An antibody against a thioredoxin domain-containing protein

Target, a thioredoxin domain-containing protein: MKKMTLLSANWCGPCGVIKENIVRNEYEVEVIDIDKDHQAAREFGIRGIPTLVVFDNDRPELITGTHNILNKMKEVSNAKTA

Starting antibody, heavy and light variable domains: VH: QVQLVQSGAEVKKPGSSVKVSCKASGGSISDGPISWVRQAPGQGLEWMGWIIPEFDVANYAQKFQGRVIITADESSNTAYMELNSLKSEDTAVYYCAKTSDELYDSDDNGDIFAFDIWGQGTMVTVSS VL: DIVLTQTPLSLPVSLGDQASISCRSSQSLVGEFIILYIHWYLQKPGQSPKLLIYKVSNRASGVPDRFSGSGSGTDFTLKISRVEAEDLGVYFCSQSSNLGLVTFGAGTKLELK

This is the structural model for those sequences.
Amino acid sequence: MKKMTLLSANWCGPCGVIKENIVRNEYEVEVIDIDKDHQAAREFGIRGIPTLVVFDNDRPELITGTHNILNKMKEVSNAKTA
Amino acid sequence: QVQLVQSGAEVKKPGSSVKVSCKASGGSISDGPISWVRQAPGQGLEWMGWIIPEFDVANYAQKFQGRVIITADESSNTAYMELNSLKSEDTAVYYCAKTSDELYDSDDNGDIFAFDIWGQGTMVTVSS
Amino acid sequence: DIVLTQTPLSLPVSLGDQASISCRSSQSLVGEFIILYIHWYLQKPGQSPKLLIYKVSNRASGVPDRFSGSGSGTDFTLKISRVEAEDLGVYFCSQSSNLGLVTFGAGTKLELK
């Protein structure tokens, strides 16, 4: 089962947009604030925020770009309800 | 290729609102973000915000936060920009703009915002 | 906030000249989690802006190879190897970032002497 984690910060406008989308659609997404847990962000090897990490057993897939992240969250969430 | 066609020029009084439309053809308004950019006479370009119509989410420049509302109607393939509490300094040409899919196929992180598709512009004049 | 400073604000040329336009970002912070790109536009009188260069150095479709972009850090340059009459107008640099923000420089007017 795929697990989704959003790496974000409070000063990041698109991060806020994505968080609102998560709440609106009741998606199962863990949200990490990089200012509070900077080490976790480094462990995922991200270059920038927002980044969605999709973990499917073996290796995390990193999705960047607001539109790409919104699409991926919808895709993963729809597959869970099938 | 996507083309963007905007509504006509408007003359407004201070304190009123304006709503400019941006209709897409040759593609869907929902294929990625649409931005609004304005240009006062003899001045530079000023980004106002974007919308991702498919998800009904918008992001605004801090200067316009609270005064601008960007929306889209997928059924009419049209985006809108509404600017409230108009002042004389809001006199400008207002453009809608997009990044084409051809630029998105690069190896960037997907949020490039290099505008290669522009509407023709809508002149909004605010005068007492 | 990111401020883009373009120099010069006016660039008088003769046709056939080489022209060079500078764009300097006030943002010295390339944060560990911030990715920023510079783009260049040409706006001719009465027209919408036209994308010339994206992501520092990539020419947009249909842009002649006499246009080139370069730079890194906070300093970016647009060069025109041989100015033609169709190149006259106002050039804007722009930045965009993974934070979904876009800003523009004040513009450089390329005009005949």

The site spans the target's Trp11 to Arg24 region, a patch from Ile34 to Pro50, and a loop and helix from Thr64 to Lys74. Antibody residues are labelled heavy or light and numbered sequentially along each chain. All structures and outcomes are computed predictions, untested by experiment. Each trial is compared with the parent sequence, the best design so far.

1. What happens with light Phe33 to Tyr and light Val56 to Ile? The design scores level with the parent sequence, which stays. In CDR-L1, Tyr keeps Phe's backbone hydrogen bond to target Ile49 and still nestles against Ile34, Ala41, Ile46 and Gly48, though it loses packing with His38 and Ile49. Light position 56 lies off the interface.

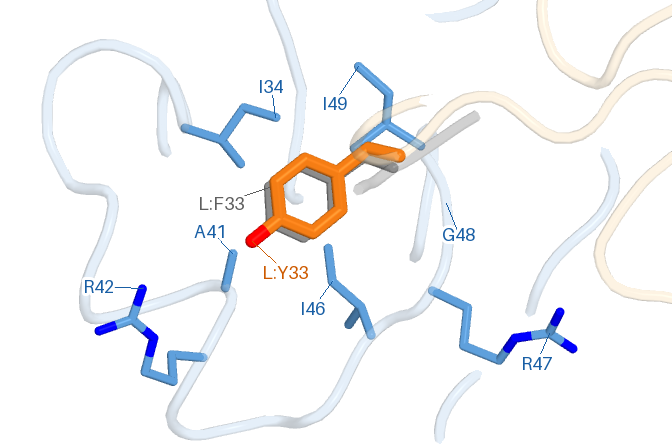
Light Phe33 to Tyr near target Ile34, Ile46 and Ile49, with the old side chain gray, the new one orange and the target blue. Each close-up shows one of several predicted models, with close polar atoms joined by dashes; the text goes by what most predictions agree on, which may be fewer bonds.

2. What about heavy Ile52 to Asn, Glu54 to Lys and Gly110 to Lys, with light Phe33 to Met? This design scores far below the parent sequence. Heavy Ile52 had rested on target Thr66 and His67, and heavy Glu54 had hydrogen-bonded to His67. Losing a hydrophobic side chain and an acceptor there may hurt, but the variant has no reliable pose to show which swap matters.

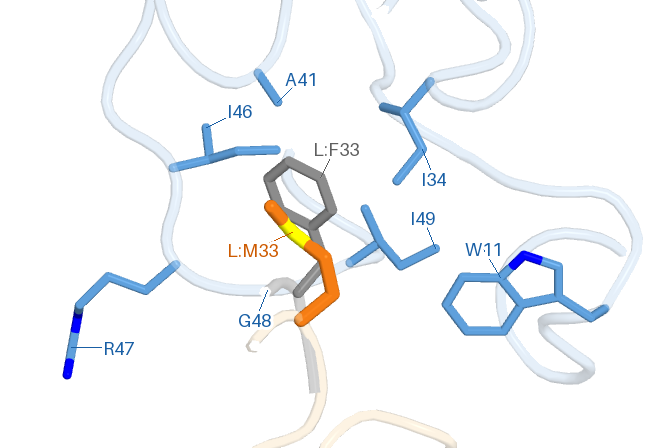
Light Phe33 to Met near target Trp11, Ile34 and Ile49.

3. How do heavy Asn109 to Asp and light Leu99 to Val fare? The design is expected to be a stronger binder and becomes the parent sequence. In CDR-L3, the shorter Val keeps Leu's contacts with target Trp11 and Cys12 and adds Ile49, suggesting a closer fit. In CDR-H3, position 109 trades a backbone hydrogen bond with target Gly65 for one with Thr64, while heavy Asp108 gains a salt bridge to target Arg47. Either swap could be responsible.

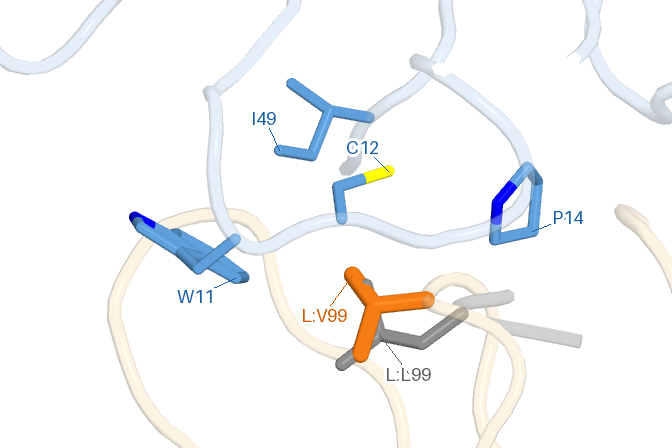
Light Leu99 to Val beside target Trp11, Cys12 and Ile49.

4. What follows from heavy Ser30 to Gly, Val57 to Leu and Asp111 to Glu, plus light Gly100 to Asp? By the model, binding is less likely. The longer heavy Glu111 keeps Asp's hydrogen bonds to target Thr66 but no longer sits snugly on Gly65 and Thr66. Heavy Leu57 reaches more of the target, yet heavy Ile52 slips off Thr66 and His67. A looser hold on this stretch may explain the drop.

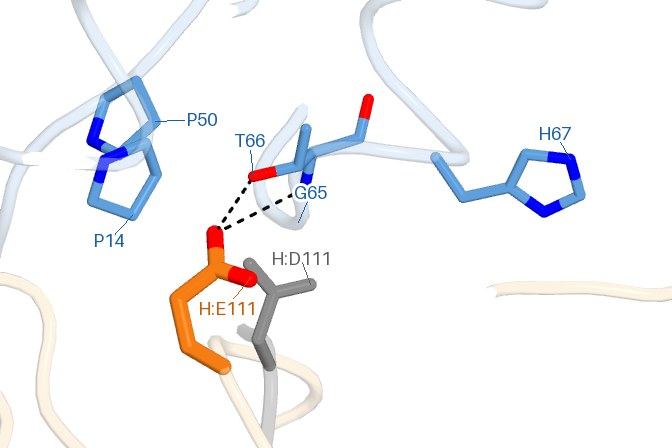
Heavy Asp111 to Glu beside target Gly65, Thr66 and His67.

5. Do heavy Leu103 to Ile and Ser106 to Pro make a difference? The design scores about the same, and neither swap is kept. Heavy position 103 stays off the target. Unlike Ser, heavy Pro106 makes a backbone hydrogen bond to target Thr64 and touches Asn68. However, heavy Asp109 loses its Thr64 bond and heavy Asp108 its salt bridge, so the changes may cancel.

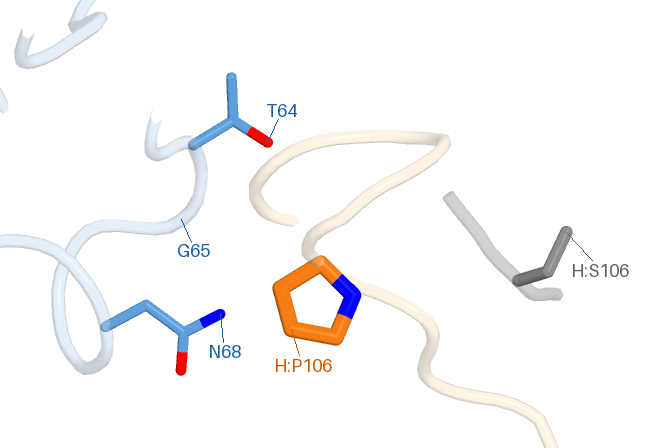
Heavy Ser106 to Pro near target Thr64 and Asn68, with the old binder laid onto the new pose.

6. What if heavy Leu103 to Ile and Ser106 to Pro come with heavy Pro33 to His and Thr99 to Val? The result scores above the parent sequence, and all four swaps carry forward. Heavy Pro106 again takes over the bond to target Thr64. Comparison with trial 5 points to the added pair, alone or in combination with the others. Yet heavy His33 only grazes target Thr66 and His67, and heavy Val99 makes no lasting contact, so the benefit may come through loop shape.

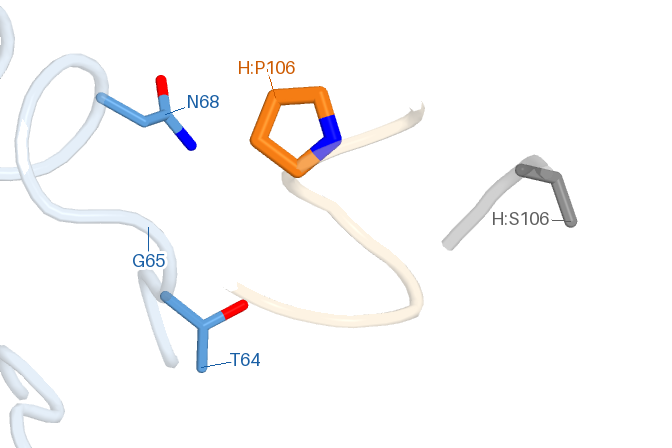
Heavy Ser106 to Pro near target Thr64 and Gly65, with the old binder laid onto the new pose.

7. Where do heavy Tyr104 to Asp and Phe113 to Leu lead? Predicted binding is essentially unchanged, and the parent sequence stands. Heavy Tyr104 only brushed target Gly65, and neither new side chain holds a contact. These CDR-H3 rings appear dispensable.

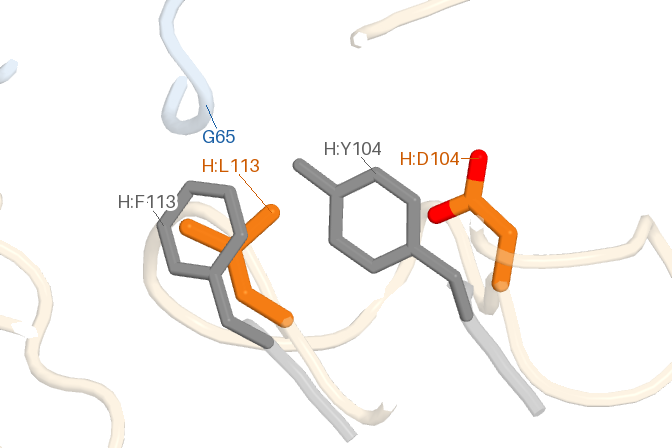
Heavy Tyr104 to Asp and Phe113 to Leu, with target Gly65.

8. And heavy Phe113 to Leu with light Val56 to Ile? This pair scores alongside the parent sequence and is not adopted. Both positions remain off the target, and a new backbone hydrogen bond from heavy Pro106 to target Asn68 brings no evident gain.

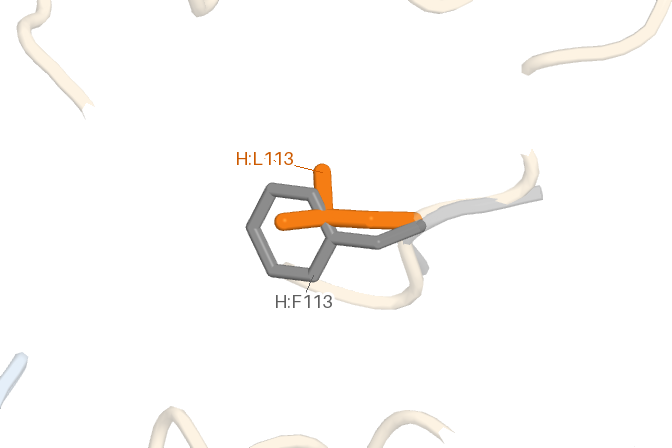
Heavy Phe113 to Leu, with no target residue close enough to draw.

9. What comes of heavy Tyr104 to Asp with light Gly31 to Gln, Ile38 to Pro and Val99 to Leu? A weaker binder is expected. Restoring light Leu99 gives up the contact with target Ile49, consistent with a preference for Val. Heavy Trp50 also leaves target Pro14 and Val17. Light positions 31 and 38 make no steady contact, but losing Gly or adding Pro could distort CDR-L1, so the cause is uncertain.

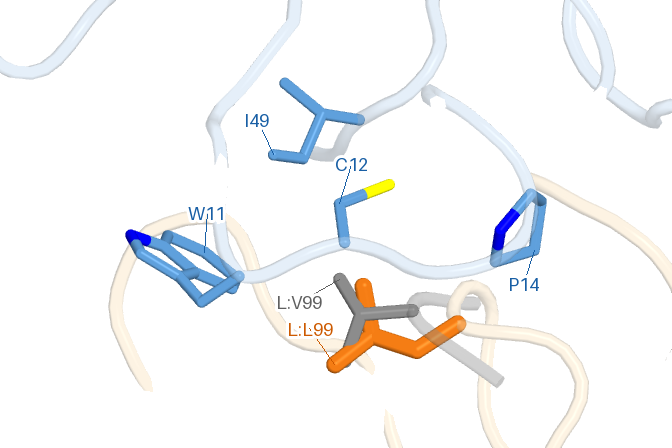
Light Val99 to Leu beside target Trp11, Cys12 and Ile49.

10. How does CDR-H2 respond to heavy Ile52 to Phe and Asn59 to Gln? The variant scores below the parent sequence. Phe adds target Leu70 to Ile's contacts with Thr66 and His67, but heavy Gln59 and Trp50 both lose target Val17. The larger side chains may disturb the fit along that helix.

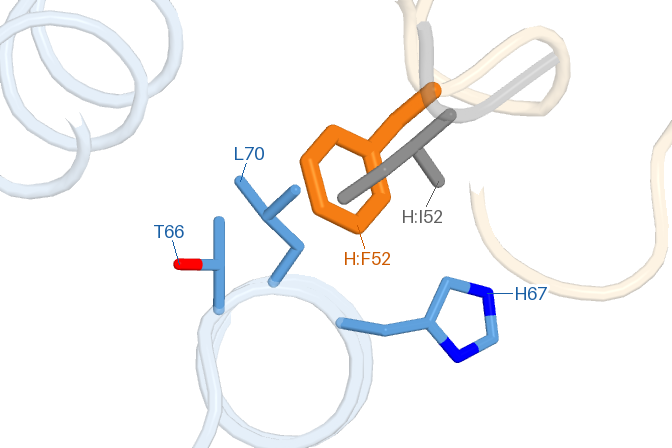
Heavy Ile52 to Phe against target Thr66, His67 and Leu70.

11. What do heavy Phe55 to Leu and light Phe33 to Leu do? The model makes binding far less likely. In CDR-H2, Phe55 lay along target His67, Leu70, Asn71 and Lys74, whereas Leu reaches only the first two. Light Leu33 keeps its backbone bond to target Ile49 but exchanges His38 and Arg42 for Arg47. Either lost ring could account for the fall.

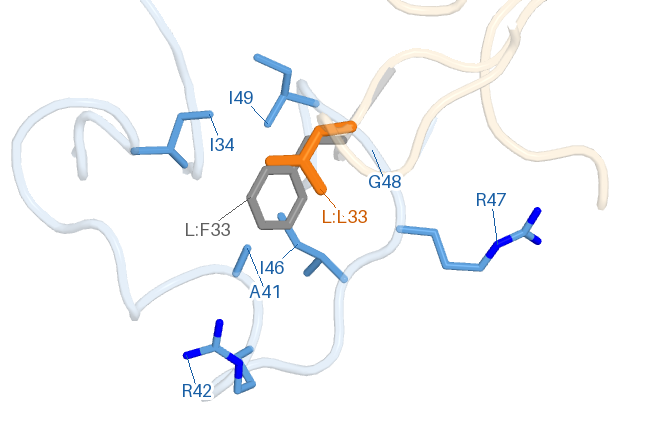
Light Phe33 to Leu near target Ile34, Ile46 and Arg47.

12. What is the effect of heavy Asp108 to Glu and light Phe33 to Asn? The design scores much like the parent sequence, which remains. Heavy Glu108 preserves the backbone hydrogen bond to target Arg47. The small, polar light Asn33 sheds most of Phe's packing but retains the bond to target Ile49, suggesting that the backbone matters more here than the ring.

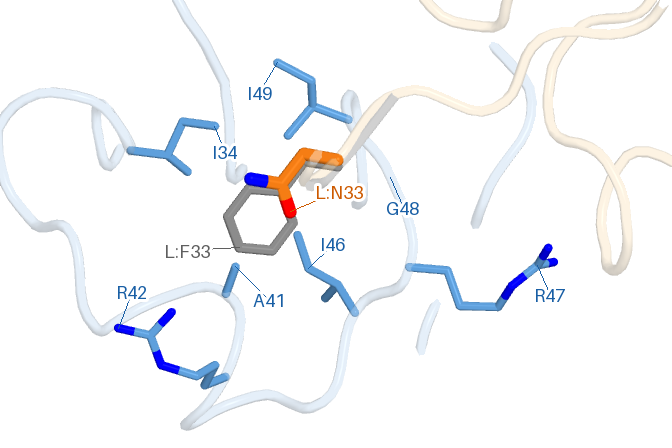
Light Phe33 to Asn near target Ile34 and Ile49.

13. How about heavy Val57 to Pro and light Asn98 to Arg? The design is expected to be a much weaker binder. Light Asn98 had hydrogen-bonded to the backbone of target Ile49, while the long, charged Arg merely skims that area. Heavy position 57 shifts from target Val17 to Glu20, losing a hydrophobic pairing. Both losses are plausible causes.

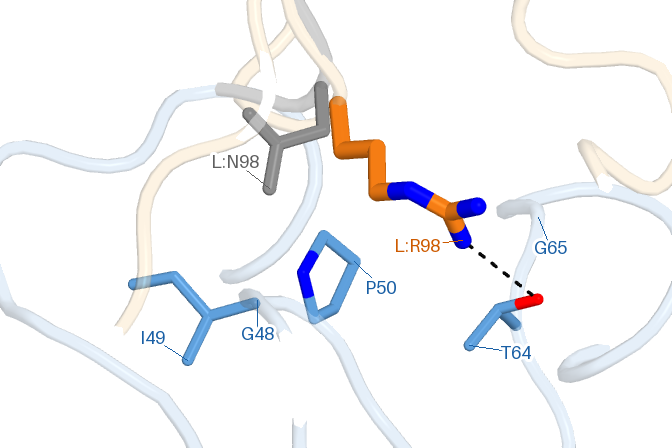
Light Asn98 to Arg near target Ile49, Pro50 and Thr64.

14. What happens when heavy Val57 to Leu joins light Phe33 to Leu? Predicted binding holds steady, and the parent sequence is retained. Heavy Leu57 keeps target Val17 and adds Glu20, Asn21 and Leu70. Light Leu33 sits as in trial 11, and light Glu32 loses its salt bridge to target Arg42. Unless heavy Leu57 compensates, this implicates heavy Phe55 to Leu in that earlier fall.

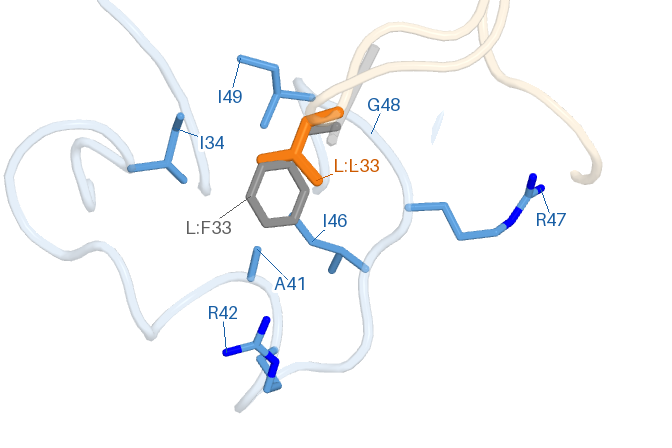
Light Phe33 to Leu near target Ala41, Arg42 and Ile49.

15. What results from heavy Phe55 to Leu, Asn59 to Lys and Tyr104 to Gln, with light Phe33 to Leu? It scores far below the parent sequence. Heavy Leu55 keeps target Leu70 and finds Asn21 and Arg24, but abandons His67, Asn71 and Lys74. Heavy Lys59 retains target Gly13 and Val17, heavy Gln104 makes no steady contact, and light Leu33 sits as before. The missing heavy Phe55 ring is again the likeliest cause.

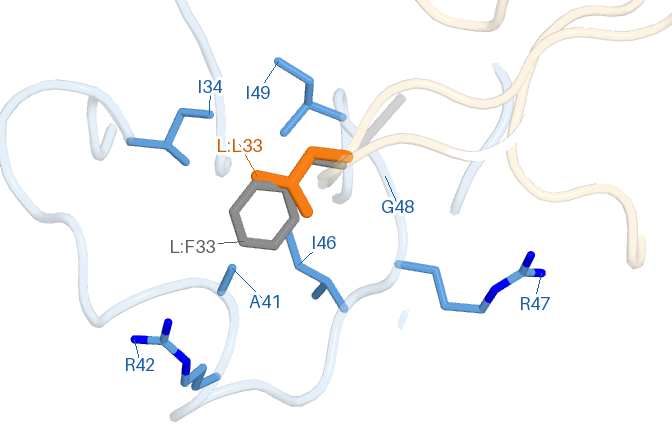
Light Phe33 to Leu near target Ile34, Gly48 and Ile49.

The best design comes from trial 6 and scores far above the start, with a confidently predicted interface. It carries heavy His33, Val99, Ile103, Pro106 and Asp109, and light Val99.

Final sequence: VH: QVQLVQSGAEVKKPGSSVKVSCKASGGSISDGHISWVRQAPGQGLEWMGWIIPEFDVANYAQKFQGRVIITADESSNTAYMELNSLKSEDTAVYYCAKVSDEIYDPDDDGDIFAFDIWGQGTMVTVSS VL: DIVLTQTPLSLPVSLGDQASISCRSSQSLVGEFIILYIHWYLQKPGQSPKLLIYKVSNRASGVPDRFSGSGSGTDFTLKISRVEAEDLGVYFCSQSSNVGLVTFGAGTKLELK

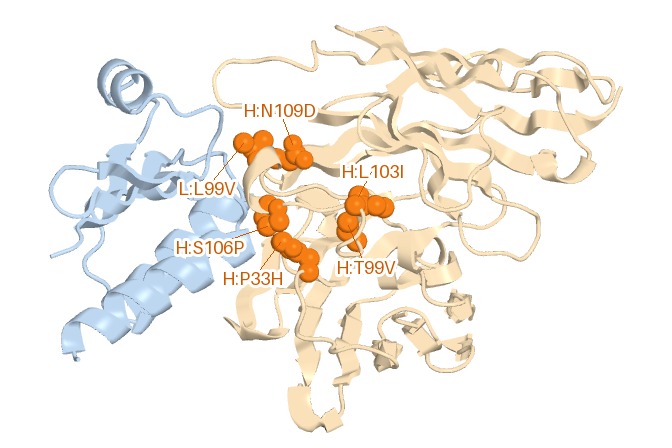
The whole final complex, with the target pale blue, the binder pale orange and side chains that differ from the start as orange spheres.

What does this target want? The predictions favor an aromatic ring at heavy 55 along the target's His67 to Lys74 helix, with heavy Ile52, Glu54 and Asp111 holding Thr66 and His67. They favor hydrophobic cover for target Val17 from heavy Trp50 and Val or Leu at heavy 57, and a compact light Val99 against target Trp11, Cys12 and Ile49. That Ile49 backbone takes hydrogen bonds from light Asn98 and the backbone of light 33, where several side chains are tolerated.

Although tested only in combination, the swaps the predictions argue against are Leu at heavy 55, Pro at heavy 57, Arg at light 98, polar or bulkier residues at heavy 52, Lys at heavy 54 and the longer Glu at heavy 111.